# Fitting a minibinder to a rhodanese domain surface

This site asks a binder to cover aromatic and aliphatic side chains while accommodating the charged and polar groups around them. A tryptophan, a tyrosine, a valine and a proline share the surface with glutamates, histidines and arginines, which are costly to shield from water without a partner. The target is a rhodanese domain-containing protein from Silvanigrellales.

Target sequence: MKKSEITIDEFALLKERNAKILIVDVREEWEYEVAHLPQSFLLTEKNFEQTVANSKNVECVIVVCHHGLRSMNATLYLRENGVGNARSLKGGIDAYSAKLDNSVPRY

Starting minibinder, 81 residues: MEDPFKELGLKEGEPKEVEEKDVERIKRLLKKKYKGFQAKTVKSNGKKHKVFLFEHDGEEFVVAITKNKKGKLIARARLLV

Structure prediction before any mutation:
Amino acid sequence: MKKSEITIDEFALLKERNAKILIVDVREEWEYEVAHLPQSFLLTEKNFEQTVANSKNVECVIVVCHHGLRSMNATLYLRENGVGNARSLKGGIDAYSAKLDNSVPRY
Amino acid sequence: MEDPFKELGLKEGEPKEVEEKDVERIKRLLKKKYKGFQAKTVKSNGKKHKVFLFEHDGEEFVVAITKNKKGKLIARARLLV
Repeated sequence: MKKSEITIDEFALLKERNAKILIVDVREEWEYEVAHLPQSFLLTEKNFEQTVANSKNVECVIVVCHHGLRSMNATLYLRENGVGNARSLKGGIDAYSAKLDNSVPRY
Repeated sequence: MEDPFKELGLKEGEPKEVEEKDVERIKRLLKKKYKGFQAKTVKSNGKKHKVFLFEHDGEEFVVAITKNKKGKLIARARLLV
């Protein structure tokens, strides 16, 4: 069984080797509008089923919130619903902005 | 946990139409009462978001204010986790 959490360093390695991934934001829409990871999308009730289907075509589904706490619960929910490759980004968007990509506003 | 949004006239996750005087009141109250206060402007997709960050009981909180399509100021607030 793969770990349910992924560190910023592990995430960076996936991106460096151009791994096929989905980046799923589980915050509220207004939080997403303020700032979000490049190539991420907001998970909604309307796109949930398609997200589950698309997860089968990627190596990993990276689940993101602000600090990584909401996304741990969302990761477990996604795994229960057929996304066995879901992993929560440790430290969330805050850690991503601080460590990998300062073009994402840190707030 | 005590609800830091009540005296701001806000409820977590609920949009609230506000006026500039309300924004200034919220800013002054948060700056005076809470630790870790920061005020930032974040630009995203052609929109400006006024963002107030603060700490209470070891947790981080945000109040975000932006104009909607009709030019009205909307405030939103939540615990940052």

The binder presents four strands and a terminal loop to the target's helical residues Trp30, Glu31, Glu33, Val34, Leu69 and Arg70, and to loops that include His67 and Tyr107. Every structure and binding outcome here is a prediction, with no measured affinity behind it. Each round mutates the parent sequence, meaning the best design so far.

## 1. p.Lys40Gln

Binder Lys40, on strand 1, hydrogen-bonds to the backbone of target Arg106. With glutamine here, the model finds binding about as likely as before, and the parent sequence stays. Gln40 makes the same bond, which suggests that this contact does not need a positive charge.

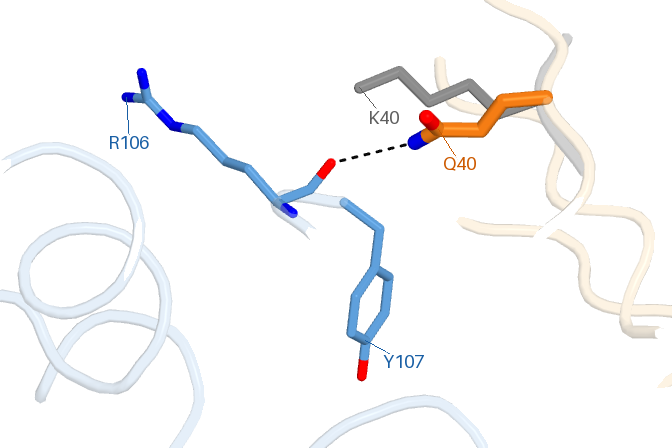
The p.Lys40Gln site, with the old side chain in gray, the new one in orange, and target Arg106 and Tyr107 in blue. Throughout, dashed lines are the polar contacts of just the one model drawn; only those that persist from model to model count as bonds in the text.

## 2. p.Lys47Arg and p.Glu60Ala

Binder Lys47, on strand 2, grazes target Glu33, while Glu60, on strand 3, hydrogen-bonds to target His67. The double mutant is less likely to bind, by the model, and is dropped. Arg47 finds no lasting partner, and Ala60 hardly reaches His67. Reduced contact with the histidine may contribute, but the two mutations are not separated.

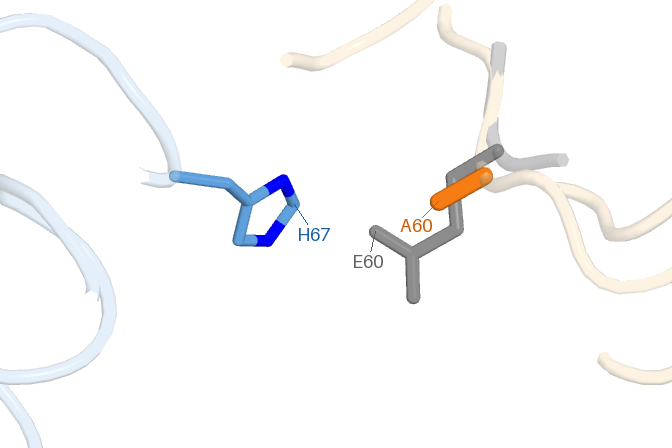
Binder p.Glu60Ala beside target His67.

## 3. p.Arg78Asp and p.Val81Leu

On strand 4, binder Arg78 forms salt bridges with target Glu28 and Glu31 and lies against Trp30 and the like-charged Arg70. The binder's terminal Val81 touches target Leu69 and Arg70, and its backbone hydrogen-bonds to His67 and Arg70.

Predicted binding becomes far less likely, so neither mutation is kept. The model cannot place this binder reliably. Putting aspartate near two glutamates plausibly turns attraction into repulsion, though the larger leucine may also interfere.

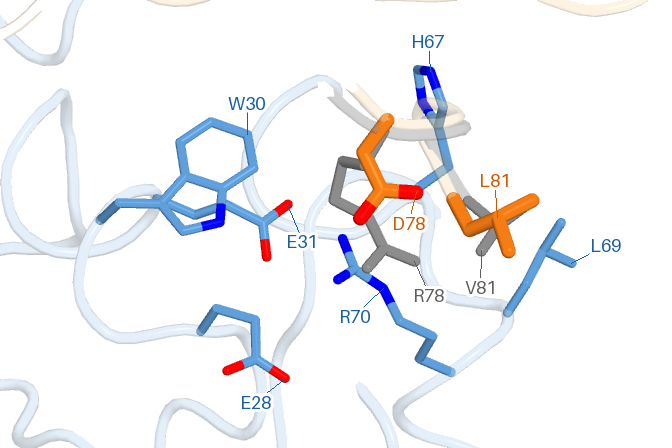
Binder p.Arg78Asp and p.Val81Leu with target Glu28, Trp30, Glu31, His67, Leu69 and Arg70.

## 4. p.Val62Ala

Binder Val62, on strand 3, rests against both Trp30 and Tyr107 of the target. The model rates the alanine variant less likely to bind, and valine stays.

Ala62 only brushes Trp30. Elsewhere, binder His49, Val51 and Arg78 lose their contacts with target Glu33, Tyr107 and Glu28, respectively. Binder Ser44 gains contact with target Val34, and Lys47 a salt bridge to target Glu33. Removing two methyl groups probably leaves the aromatic patch underfilled and shifts the sheet.

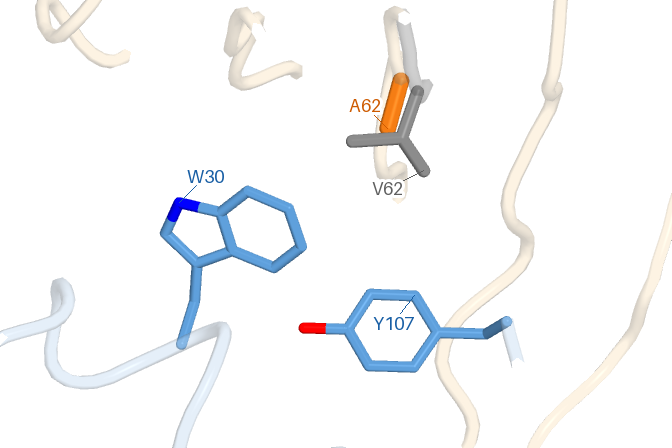
Binder p.Val62Ala with target Trp30 and Tyr107.

## 5. p.Arg76Met

Arg76, on the binder's fourth strand, lies against target Trp30. Methionine makes binding less likely in the model and is set aside. No dependable pose emerges, so the reason is tentative: arginine's flat, charged guanidinium group can interact with an indole ring in ways a neutral thioether cannot.

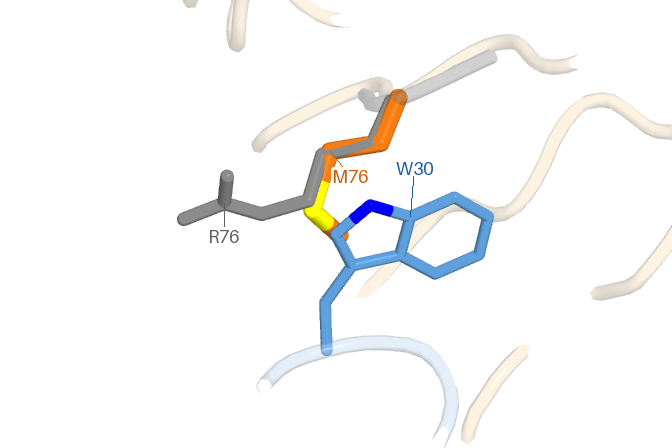
Binder p.Arg76Met next to target Trp30.

## 6. p.Val81Ala

At the end of the binder's terminal loop, Val81 contacts target Leu69 and Arg70, with hydrogen bonds from its backbone to His67 and Arg70. By the model, the alanine variant is more likely to bind, and it becomes the parent sequence.

Ala81 gives up the Arg70 contacts but still touches Leu69, and now makes backbone-to-backbone hydrogen bonds with both His67 and Leu69. The smaller side chain may let the two main chains align more closely.

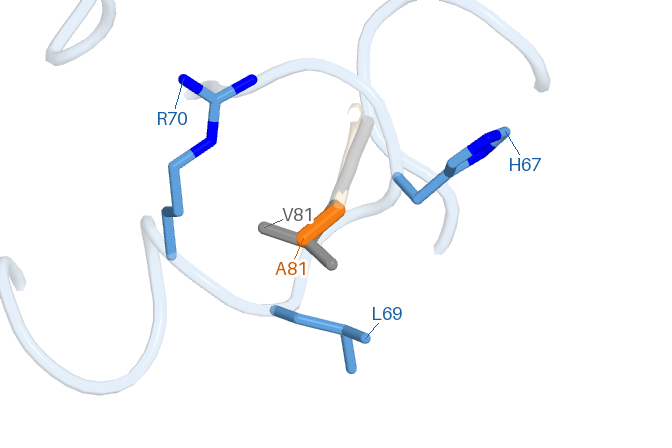
Binder p.Val81Ala with target His67, Leu69 and Arg70.

## 7. p.Val42Ile and p.His49Phe

Binder Val42, on strand 1, meets target Val34 and Pro105, while His49, on strand 2, meets target Glu33 and Val34. Together the mutations raise the predicted likelihood of binding, and both enter the parent sequence.

Ile42 keeps valine's partners and also reaches target Tyr107. Phe49 covers the same residues as histidine did. Fuller nonpolar coverage around target Val34 is a reasonable explanation, although neither mutation can take the credit alone.

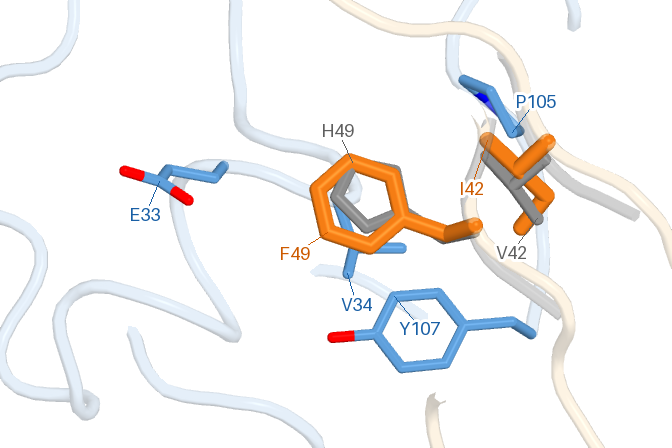
Binder p.Val42Ile and p.His49Phe with target Glu33, Val34, Pro105 and Tyr107.

## 8. p.Glu7Ala

Glu7 sits in a binder loop and has no stable contact with the target. Modelled binding is about equally likely with alanine, so the parent sequence is unchanged. Ala7 has no partner either, and this charge appears to matter little to the interface.

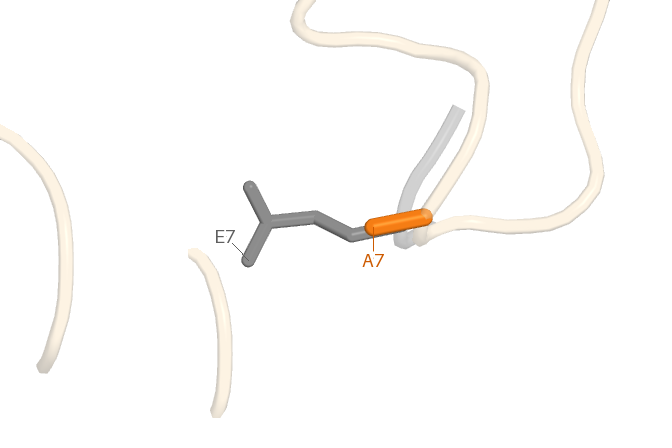
Binder p.Glu7Ala, with no target residue near enough to draw.

## 9. p.Ser44Arg

On strand 1, binder Ser44 hydrogen-bonds to the backbone of target Glu33. The arginine variant comes out less likely to bind in the model and is discarded. Arg44 skims target Glu33, Val34, Ala35 and His36 without making that bond. A long side chain apparently overshoots a backbone group that serine reaches comfortably.

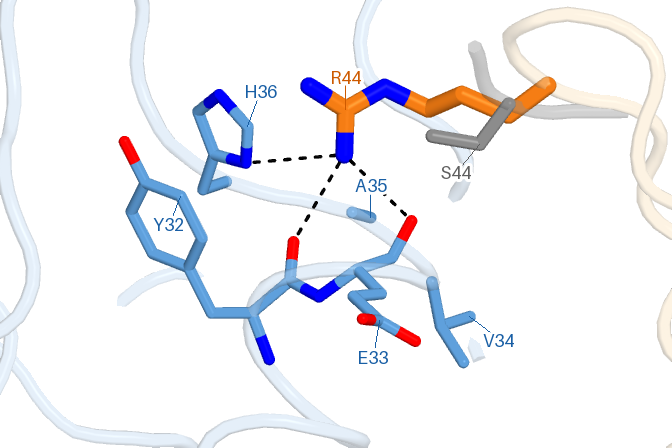
Binder p.Ser44Arg alongside the target stretch from Tyr32 to His36.

## 10. p.Leu29Ile

Leu29 belongs to the binder's first helix and does not steadily touch the target. The model sees essentially no change in the likelihood of binding, and leucine remains. Ile29 also stays off the interface, where this conservative exchange seems tolerated.

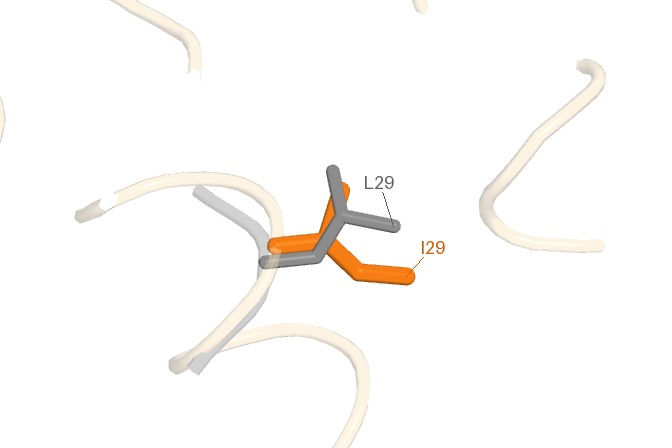
Binder p.Leu29Ile, with no target residue in drawing range.

## 11. p.Glu60Arg and p.Val62Leu

Both mutations fall on binder strand 3, where Glu60 hydrogen-bonds to target His67 and Val62 contacts target Trp30 and Tyr107. This variant is far less likely to bind, by the model, and is not carried forward.

Its placement is too uncertain to read contacts from. Leucine may fit the aromatic patch poorly, or arginine's length and charge may be unwelcome beside His67, and the pair cannot distinguish these possibilities.

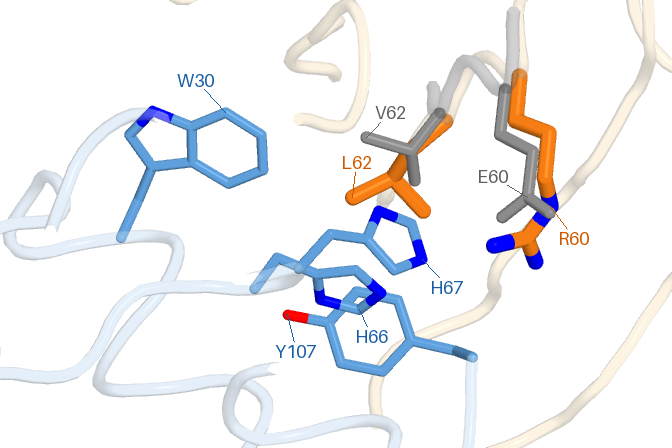
Binder p.Glu60Arg and p.Val62Leu with target Trp30, His66, His67 and Tyr107.

## 12. p.Leu53Thr

Binder Leu53, on strand 2, leans on target Tyr107. With threonine the model judges binding more likely, and the mutation joins the parent sequence. Thr53 touches the same tyrosine, so the contacts alone do not explain the gain. Threonine is compact and beta-branched, and its preference for strands may help.

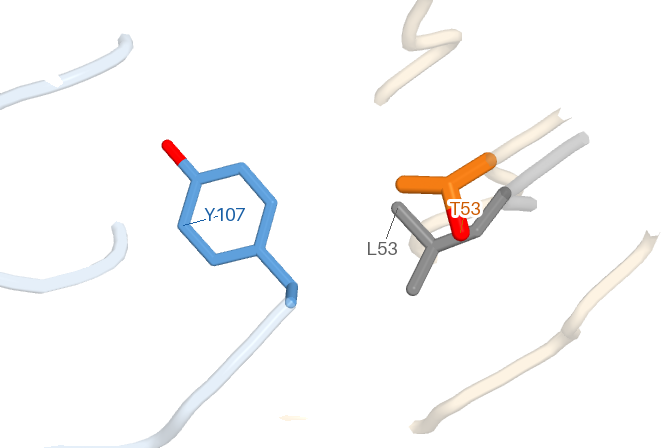
Binder p.Leu53Thr beside target Tyr107.

## 13. p.Thr53Gly

The binder's newly adopted Thr53 contacts target Tyr107, and glycine removes its side chain entirely. The computed likelihood of binding falls, so threonine stays. Gly53 makes no persistent contact with the target. Both the lost tyrosine contact and a more flexible strand could be responsible.

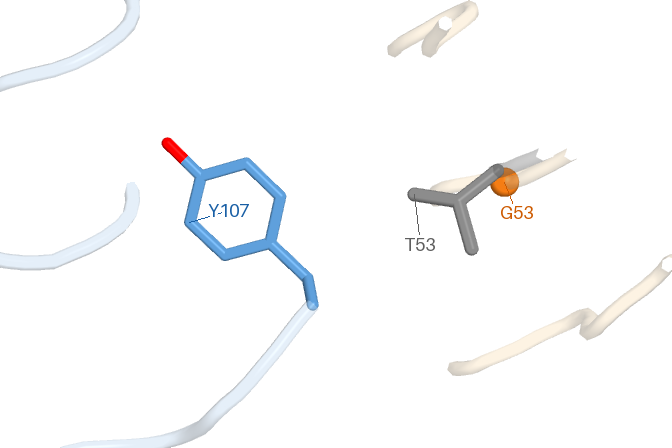
Binder p.Thr53Gly beside target Tyr107.

## 14. p.Ile42Leu and p.Arg76Lys

Binder Ile42, on strand 1, spans target Val34, Pro105 and Tyr107, and Arg76, on strand 4, rests on target Trp30. The model makes this pair far less likely to bind, leaving the parent sequence in place.

Leu42 retains Pro105 and Tyr107 but loses Val34, while Lys76 still touches Trp30. These modest contact changes only partly explain so large a drop. Altered branching, loss of the guanidinium group, or both may matter.

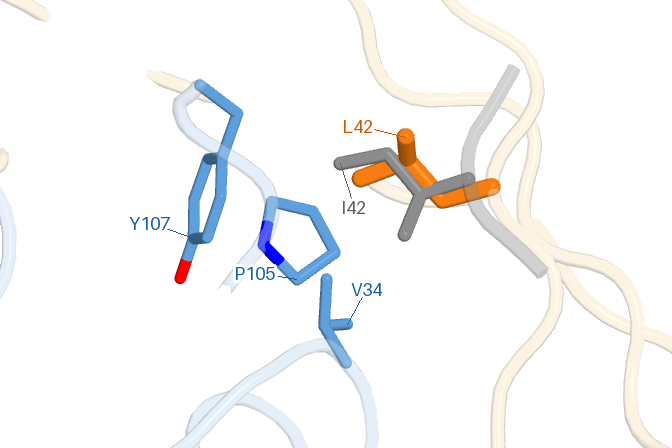
Binder p.Ile42Leu with target Val34, Pro105 and Tyr107.

## 15. p.Tyr34Phe

The binder's Tyr34 lies in a loop, without a regular partner on the target. Removing its hydroxyl leaves predicted binding about as likely, and the mutation is not adopted. Phe34 likewise makes no steady contact, consistent with a position that does little for recognition.

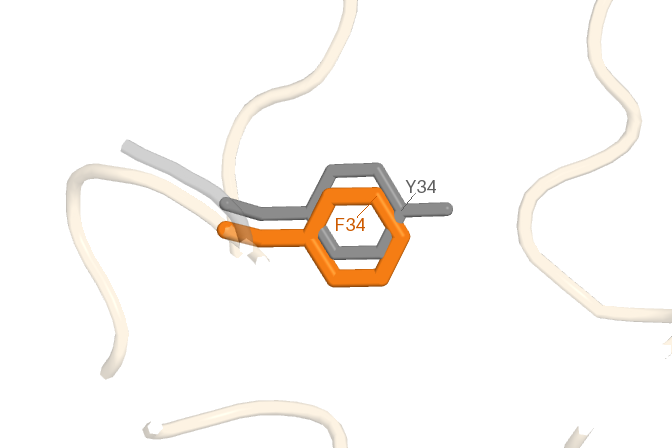
Binder p.Tyr34Phe, with no target residue close enough to show.

## 16. p.Ala64Val and p.Leu80Val

Binder Ala64, on strand 3, touches target Trp30. In the current parent sequence, loop residue Leu80 contacts target His66 and Tyr107 and hydrogen-bonds through its backbone to Arg70. Binding is less likely with the two valines, according to the model, and both are rejected.

Val64 touches target Val34 as well as Trp30. Val80 keeps His66 and the Arg70 bond but trades Tyr107 for His67. Crowding near the tryptophan or poorer coverage of the tyrosine could account for the loss.

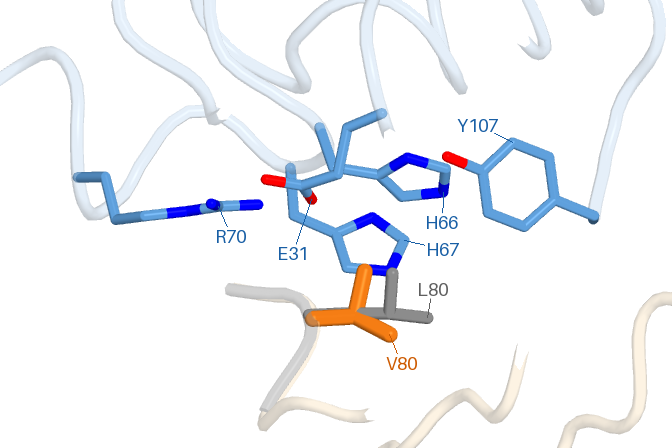
Binder p.Leu80Val with target Glu31, His66, His67, Arg70 and Tyr107.

## 17. p.Glu60Val

Binder Glu60, the strand 3 hydrogen-bond partner of target His67, now changes alone. The valine variant is roughly as likely to bind, by the model, and the parent sequence keeps glutamate.

Val60 sits against His67, and binder Leu80 gains contact with that histidine too. Nonpolar contact seems able to replace the hydrogen bond, so losing that bond probably does not by itself explain rounds 2 and 11.

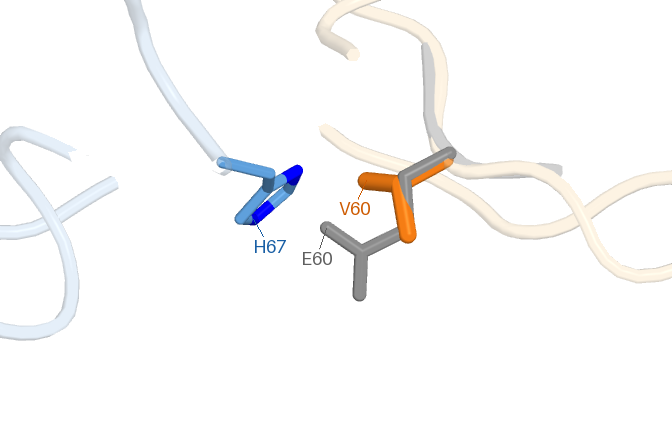
Binder p.Glu60Val next to target His67.

## 18. p.Ile42Asn and p.Arg78Lys

Binder Ile42 covers target Val34, Pro105 and Tyr107 from strand 1. From strand 4, Arg78 pairs with target Glu28 and Glu31 and contacts Trp30 and Arg70. The predicted chance of binding drops sharply, and neither mutation is retained.

The model settles on no trustworthy arrangement. Asparagine would bring a polar amide to a nonpolar patch, and lysine may bridge two carboxylates less well than arginine. Either could contribute.

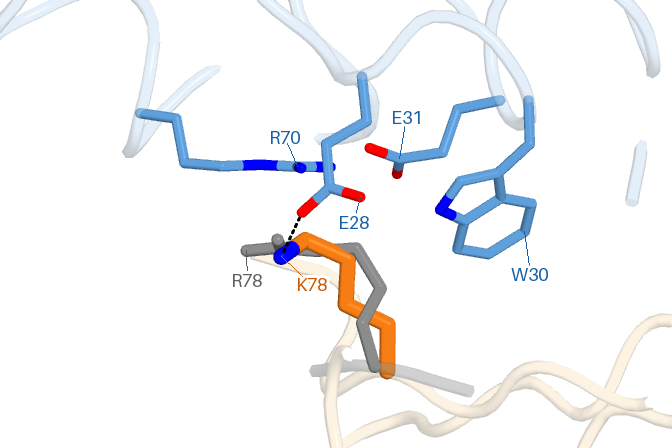
Binder p.Arg78Lys with target Glu28, Trp30, Glu31 and Arg70.

## The resulting design

The best design comes from round 12 and carries p.Val42Ile, p.His49Phe, p.Leu53Thr and p.Val81Ala. By the model, it is far more likely to bind than the starting minibinder, and its interface is confidently predicted.

Final sequence: MEDPFKELGLKEGEPKEVEEKDVERIKRLLKKKYKGFQAKTIKSNGKKFKVFTFEHDGEEFVVAITKNKKGKLIARARLLA

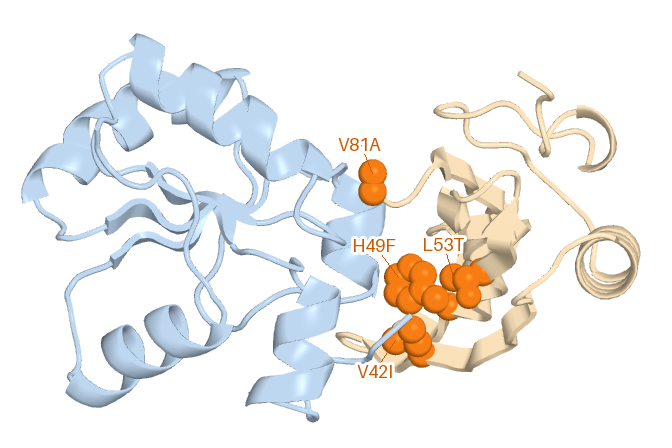
The whole final complex, with the target in pale blue, the binder in pale orange, and side chains that differ from the start as orange spheres.

## What this target wants from a binder

The predictions favor a closely fitted, largely nonpolar face over target Trp30, Val34, Pro105 and Tyr107. The binder supplies it with beta-branched Ile42, Val51, Thr53 and Val62, together with aromatic Phe49, small Ala64 and the longer Leu80.

Around that face, they favor binder Arg76 against target Trp30 and binder Arg78 bridging target Glu28 and Glu31, although position 78 is only varied in paired mutations. Binder Lys47 adds a salt bridge to target Glu33. Hydrogen bonds to the target backbone come from lysine or glutamine at binder position 40, a short serine at 44 and the main chain of a small alanine at 81. Binder position 60 can meet target His67 with either glutamate or valine.

The predictions argue against shrinking binder position 62 to alanine or 53 to glycine, lengthening 44 to arginine, or putting methionine at 76. With less certainty about the individual mutations, they also discourage an acid at 78, a polar residue at 42, and treating leucine and lysine as safe substitutes for the isoleucine and arginines of this interface.